# Side-chain replacements in a minibinder for a PqqD family protein

The starting design is a 94-residue minibinder that rests two helices and their connecting loop against the strands of an HPr-rel-A system PqqD family protein from Burkholderiales. All structures and binding outcomes here are computed, and none has been checked by experiment.

Target sequence: MQYAFNSSRFALRGWIGHGGVVYDDADSALYEVSESAFQLLSLLKDRVNHSPDQSGQTTAQTAAHLAGLLIGETPEDTDIALVSSVLDDLRTMGVVTCRSA

Starting design: SSLAKPISLLKQLNDAIEAVENGEEMEIDIPIEELEEIIEDEELKNQVSDYAHIVNFIKEMQEKGKPIKNALTILKKLRSLIKGLIDKLEEELQ

Here is the predicted structure of the unmutated complex.
């Protein structure tokens, strides 16, 4: 399962230590996101910014890879499960998309 | 007085909430960051700072021509915060 930020529909703004908001361009709506959700979305968004041939597109990432990035070490199964839970909530909102590898 | 700014902001916020509820476009000109200087409670100051960032983002989206038709939950939470600030300042004036 790989996750990507839905950058074609949502804009992200947040502040370290404060969480953030997403703007839904399809519904003209503003939603709050938790600090953990903001950190995950920021990681997904930053990975796109390092691709020289991709404009505005996010790179798909696994929950295990994202968990490792968040904690700075090899994640345990419980870390991956927590990250997967947050990503699934974001997928339900449409803020992230997912695909099978 | 120290209550003039919070009361003015409360009025502006009520007008914005009413506009959103009526399906009207919302115009944001709420100088929330000016309240940070008069708040002594650090927890309340941090809450006000969080909402100041959100209001500034709303202003940026409006300047880019992006409508915001549904921010009602955020506006109502901010209204509750400002009402609490007014109550606290009134107690300090007693």
């Amino acid at each position: 399962m790989q996750y990507a930020f839905n950058s074609s529909r949502f804009a992200l703004r947040g502040w370290i230590g404060h969480g953030g908001v997403v703007y839904d361009d399809a519904d003209s709506a503003l939603y709050e996101v938790s600090e953990s959700a903001f950190q995950l979305l920021s990681l997904l968004k930053d990975r796109v910014n390092h691709s020289p041939d991709q404009s505005g597109q996010t790179t798909a990432q696994t929950a295990a890879h994202l968990a490792g990035l968040l904690i700075g070490e090899t994640p345990e199964d419980t870390d991956i499960a927590l990250v997967s839970s947050v990503l699934d909530d974001l997928r339900t909102m449409g803020v992230v998309t997912c695909r099978s590898a | 007085s120290s209550l003039a700014k919070p009361i003015s902001l409360l009025k502006q916020l009520n007008d914005a909430i009413e506009a959103v509820e009526n399906g009207e476009e919302m115009e944001i000109d709420i100088p929330i960051e000016e309240l940070e200087e008069i708040i002594e409670d650090e927890e309340l100051k941090n809450q006000v700072s969080d909402y100041a960032h959100i209001v500034n983002f709303i202003k940026e989206m409006q300047e880019k021509g992006k409508p915001i038709k549904n921010a009602l939950t955020i506006l109502k939470k901010l209204r509750s915060l400002i009402k609490g600030l007014i109550d606290k300042l009134e107690e300090e004036l007693q």

On binder helix 3, Ile54, Phe57, Ile58 and Met61 cover a hydrophobic patch formed by target Trp15, Val21, Tyr23 and Leu30. The following loop pairs its backbone with target Ser28 and Leu30, and helix 4 reaches target Glu32. Each design is compared with the parent sequence, meaning the best one so far.

## Design 1: F57Q/K66L

Is F57Q/K66L likely to gain or lose affinity?

Result: It is likely to lose affinity. In the parent, Phe57 lies against target Arg13, Val21, Tyr23 and Leu30, while Lys66 forms a salt bridge with target Asp25. The variant cannot be placed reliably; losing either the ring or the charge could be responsible.

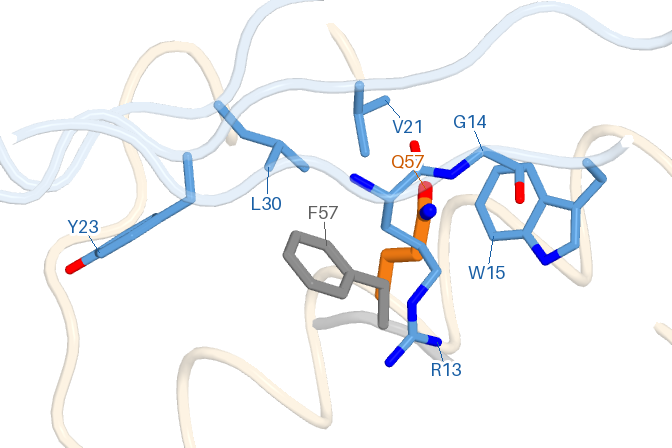
F57Q is overlaid on the parent's pose, with the old side chain gray, the new one orange, and target residues including Arg13, Val21, Tyr23 and Leu30 blue. In every panel, a dashed line is a polar contact in that particular model; a bond that most other predictions lack is treated as absent in the text.

## Design 2: I58L

How does I58L affect affinity?

Result: No discernible effect is predicted, so the parent stays. Ile58 rests on target Leu30, which leucine only grazes. Neighboring contacts are both gained and lost, perhaps balancing out.

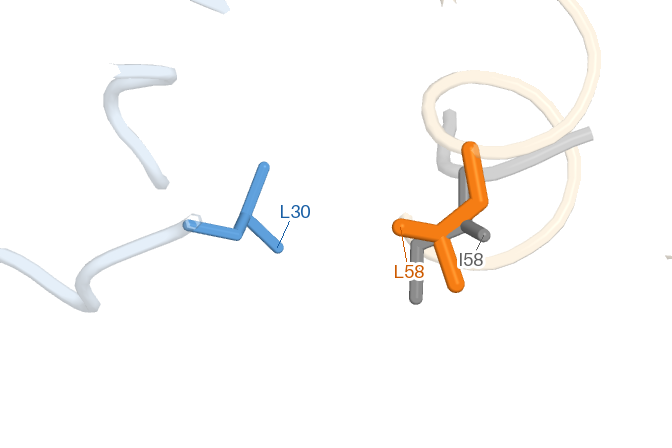
I58L is shown beside target Leu30.

## Design 3: F57L/N70I/A71W

Is F57L/N70I/A71W bad news for binding?

Result: Yes, predicted binding suffers. The binder gives up its Phe57 ring, replaces Asn70 where the loop pairs with the target strand, and adds bulk at Ala71, which skims target Leu30. With no dependable pose, the cause remains open.

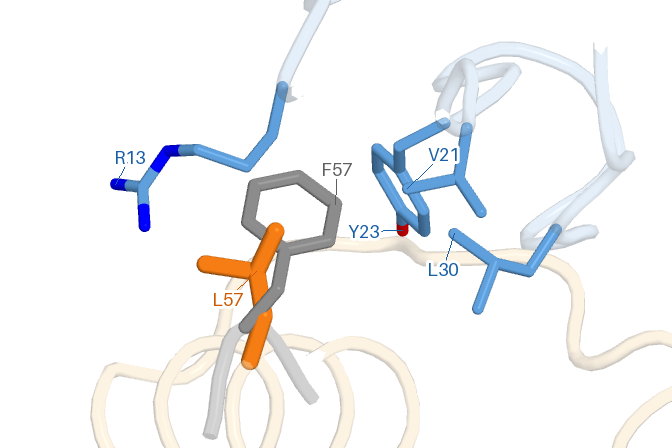
F57L is overlaid on the parent's pose near target Arg13, Val21, Tyr23 and Leu30.

## Design 4: F57Y

Would F57Y be preferred over the parent sequence?

Result: Yes, it is predicted to bind far better and becomes the parent. The ring keeps target Arg13, Val21 and Leu30 but trades Tyr23 for Trp15. Binder Ser49 gains a hydrogen bond to target His18, and binder Tyr51 and Ile54 reach target Glu32, while the loop loses contacts with target Tyr23 and Asp25. Tyrosine preserves aromatic packing, and its hydroxyl may favor a different seating of the helix.

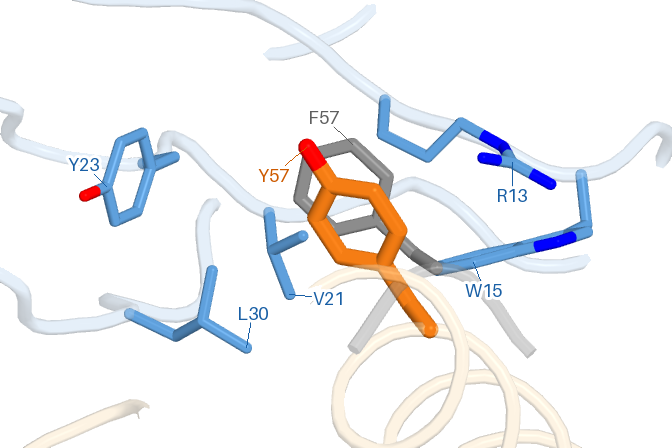
F57Y is shown among target Arg13, Trp15, Val21, Tyr23 and Leu30.

## Design 5: H53F/I68R

Does H53F/I68R lose or gain affinity relative to the parent?

Result: It loses a great deal of predicted affinity and has no reliable pose. Parent His53 leans on target Trp15, and Ile68 on target Tyr23, Ala29 and Leu30. A long, charged arginine may fit poorly there, or histidine's polarity may be missed.

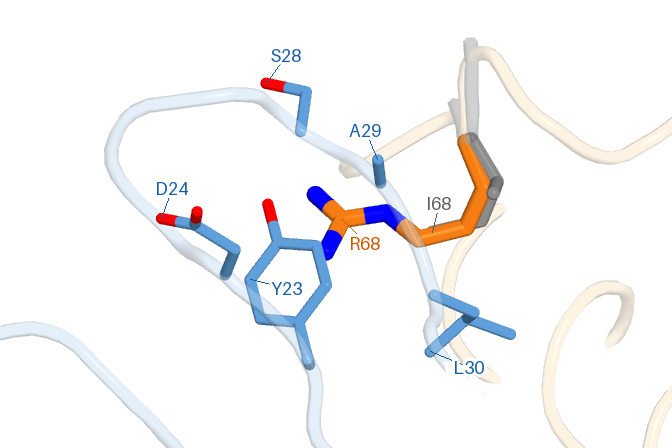
I68R is overlaid on the parent's pose near target Tyr23, Ala29 and Leu30.

## Design 6: S49L

Is it correct that S49L outperforms the parent?

Result: No, predicted binding is on par, and Ser49 stays. A hydrogen bond to target His18 becomes packing against the same residue, apparently an even exchange.

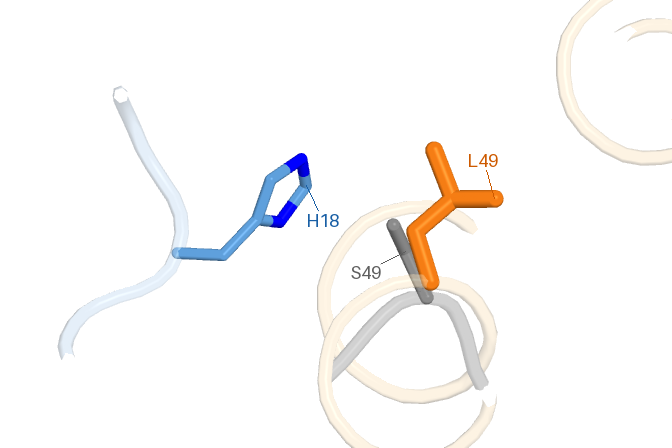
S49L is shown beside target His18.

## Design 7: Y51K/E60Y/I74F

Is Y51K/E60Y/I74F likely to gain or lose affinity?

Result: It is likely to gain, and all three replacements carry forward. Lys51 forms a salt bridge with target Glu32, where tyrosine offered a hydrogen bond and packing. The larger Phe74 covers target Glu32 as well as Leu30, and binder Lys77 also pairs with that glutamate. Tyr60 gives up Glu60's salt bridge to target Arg13 and finds no lasting partner. This design alone cannot divide the credit.

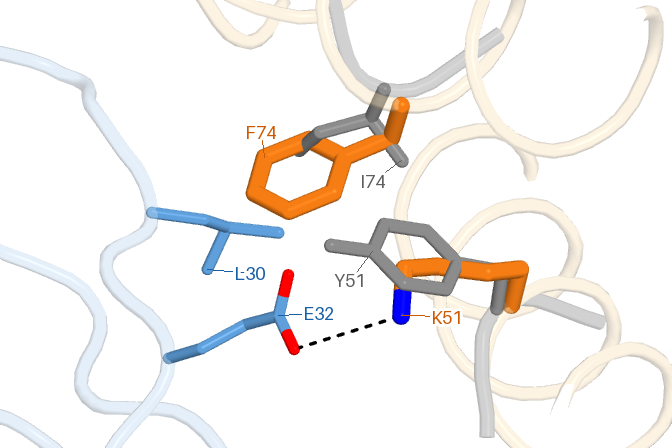
I74F and Y51K are shown with target Leu30 and Glu32.

## Design 8: I58Q

What does I58Q do to affinity?

Result: Predicted affinity falls sharply, leaving no trustworthy pose. Ile58 contacts target Leu30, and since leucine is tolerated in design 2, the likely problem is a polar amide in a hydrophobic site.

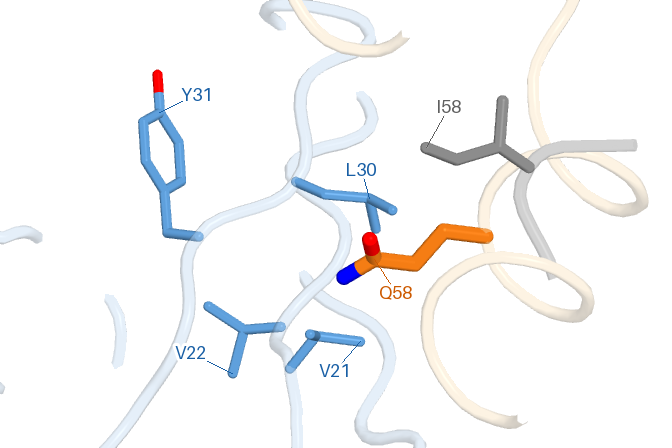
I58Q is overlaid on the parent's pose near target Val21 and Leu30.

## Design 9: H53D/Y57F/N70G

Does H53D/Y57F/N70G spell trouble for binding?

Result: Yes, predicted binding suffers greatly, and the placement is uncertain. The design alters His53 beside target Trp15, reverses the favorable F57Y, and removes the Asn70 side chain that hydrogen-bonds to the target Leu30 backbone. Each could contribute.

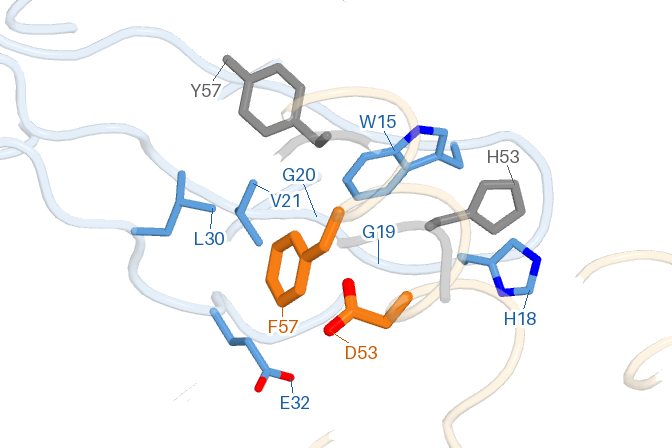
Y57F and H53D are overlaid on the parent's pose near target Trp15, His18, Val21 and Leu30.

## Design 10: D50E/N70G

Would D50E/N70G be preferred for engaging the target?

Result: No, the parent is expected to bind better. Glu50 still touches target His18 but loses aspartate's hydrogen bond and brings negative charge near target Glu32. Gly70 lets go of target Ala29 and Leu30, as does binder Ile68. Both repulsion and a looser loop are plausible causes.

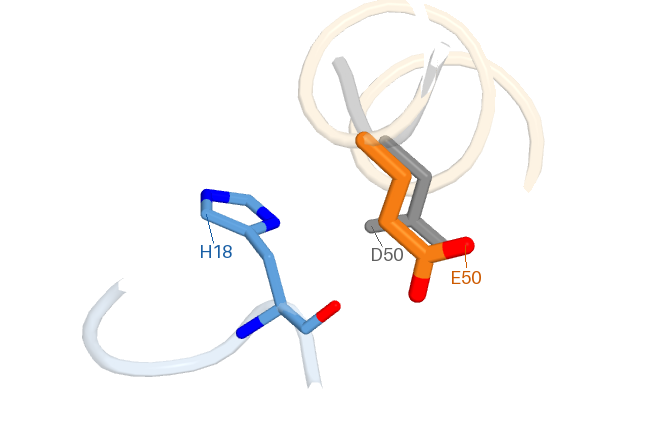
D50E is shown beside target His18.

## Design 11: Y57F/N70Q

Does Y57F/N70Q lose or gain affinity against the parent?

Result: It is predicted to lose heavily, with no dependable pose. Binder position 57 loses its hydroxyl over the hydrophobic patch, and glutamine may be too long to reproduce Asn70's bond to the target backbone.

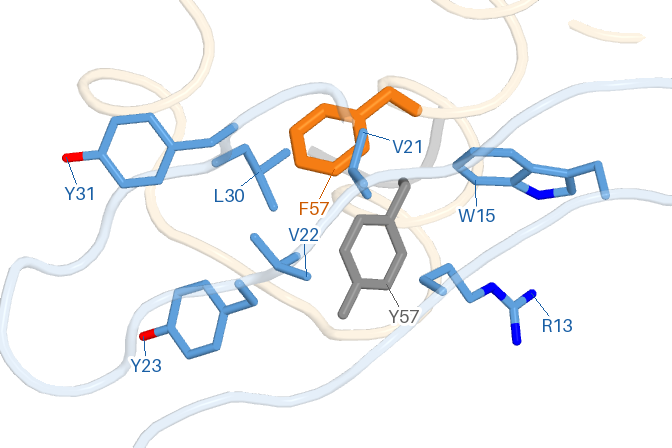
Y57F is overlaid on the parent's pose near target Arg13, Trp15, Val21 and Leu30.

## Design 12: F74E/K77R

Is it correct that F74E/K77R outperforms the parent?

Result: No, its predicted binding is far weaker. Phe74's packing against target Leu30 and Glu32 gives way to a carboxylate that probably repels Glu32. Arg77 only brushes that residue, losing lysine's salt bridge. New bonds from binder Lys69 to target Asp27 apparently cannot compensate.

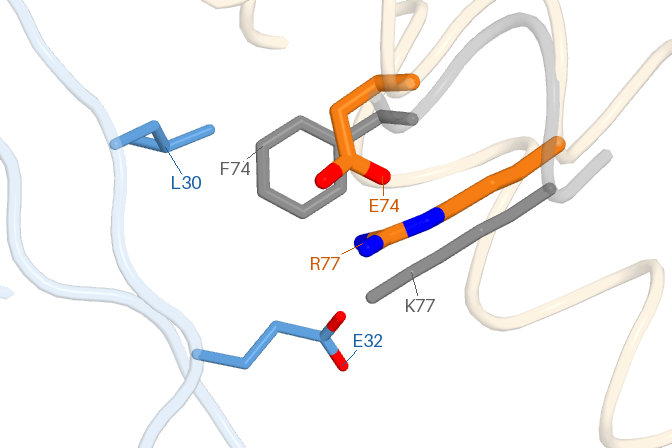
F74E and K77R are shown with target Leu30 and Glu32.

## Design 13: N46H/H53F/K69R

Is N46H/H53F/K69R likely to gain or lose affinity?

Result: A large loss is likely, and no pose is reliable. In the parent, Asn46 grazes target His18, His53 meets target Trp15, and Lys69 pairs backbones with target Ser28. H53F also appears in design 5, which casts suspicion on it without isolating it.

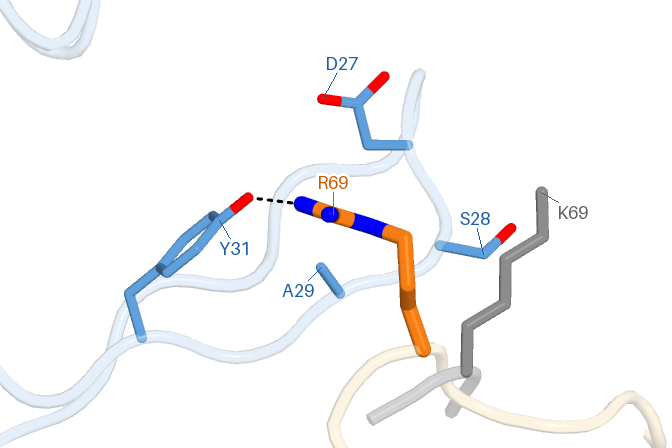
K69R is shown with target Asp27, Ser28, Ala29 and Tyr31.

## Design 14: N46L

What effect does N46L have on affinity?

Result: Computed affinity drops steeply, and the binder cannot be placed with confidence. Asn46 makes only glancing contact with target His18, so the contacts do not explain this loss.

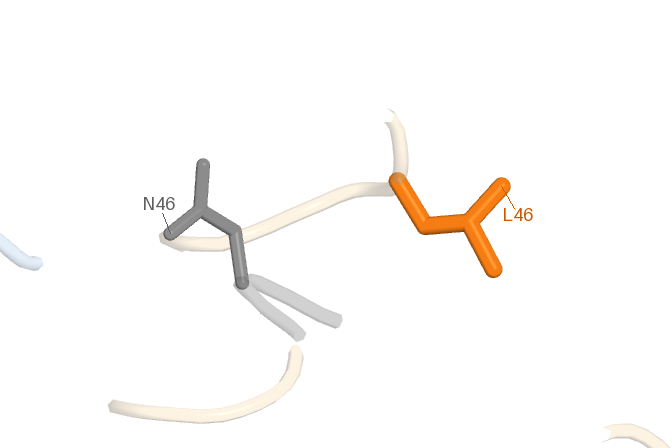
N46L is overlaid on the parent's pose, with no target residue close enough to draw.

## Design 15: N70L

Is N70L bad news for binding?

Result: Yes, modelled binding suffers badly. Leucine loses Asn70's packing against target Ala29, and its side chain cannot hydrogen-bond to the target Leu30 backbone. Binder Ile68 also leaves target Ala29, although Lys66 regains target Asp25. This lone replacement suggests that the asparagine anchors the loop.

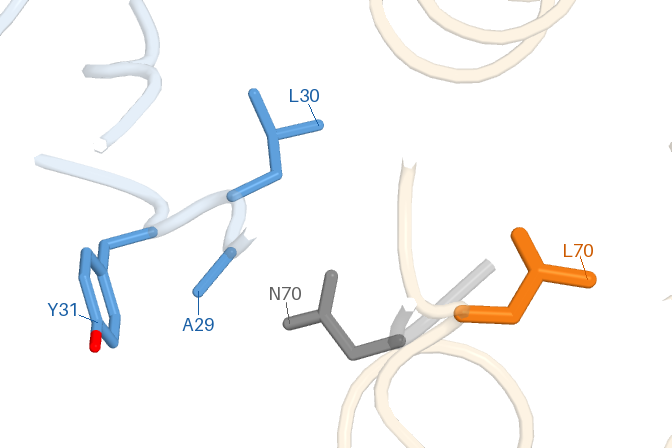
N70L is shown with target Ala29, Leu30 and Tyr31.

## Design 16: K51Y

Would K51Y be preferred over the parent sequence?

Result: No, neither is predicted to bind better, and Lys51 stays. Tyrosine replaces the salt bridge to target Glu32 with a hydrogen bond and packing. The gain in design 7 therefore probably comes from E60Y, I74F or both.

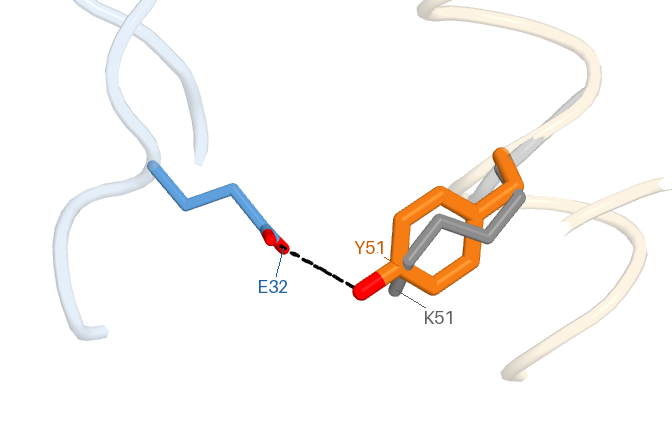
K51Y is shown beside target Glu32.

## Design 17: D50T/I68A

Does D50T/I68A lose or gain affinity relative to the parent?

Result: It gains predicted affinity, and both replacements are kept. Thr50 preserves the hydrogen bond and packing with target His18 without aspartate's charge. Ala68 gives up most of isoleucine's packing. Binder His53 gains a hydrogen bond to target Trp15 and Lys66 engages target Tyr23 and Asp25, while Ser49 and Lys77 lose their polar links. Less negative charge or a resettled loop may help, but neither is tested alone.

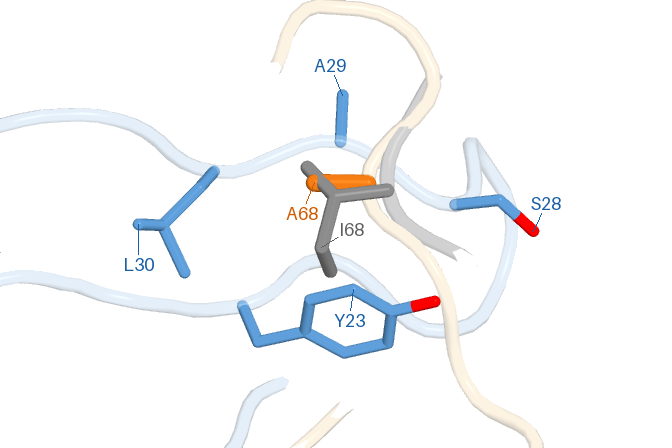
I68A is shown with target Tyr23, Ser28, Ala29 and Leu30.

## The resulting sequence

Design 17 is the best overall and is predicted to bind far better than the start. It carries D50T/Y51K/F57Y/E60Y/I68A/I74F.

Final design: SSLAKPISLLKQLNDAIEAVENGEEMEIDIPIEELEEIIEDEELKNQVSTKAHIVNYIKYMQEKGKPAKNALTFLKKLRSLIKGLIDKLEEELQ

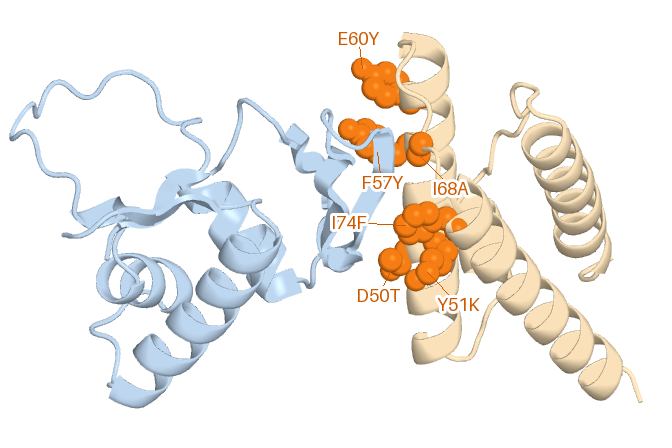
The final complex is shown with the target pale blue, the binder pale orange, and side chains that differ from the start as orange spheres.

## What this target wants from a binder

The predictions favor covering target Trp15, Val21 and Leu30 with tyrosine at binder position 57, flanked by aliphatic side chains at 54 and 58. They also favor asparagine at 70, bonded to the target's strand backbone. Asn46, which in the final model hydrogen-bonds to target Gly17 and His18, is worth keeping, as is His53 on less direct evidence.

Near target Glu32, lysine and tyrosine serve about equally at binder position 51. Phe74, Thr50 and Ala68 belong to favored combinations, though their individual effects are unknown. The predictions argue against a polar amide at 58, leucine at 46 or 70 and, more tentatively, nonaromatic residues at 57 or acidic side chains reaching toward target Glu32.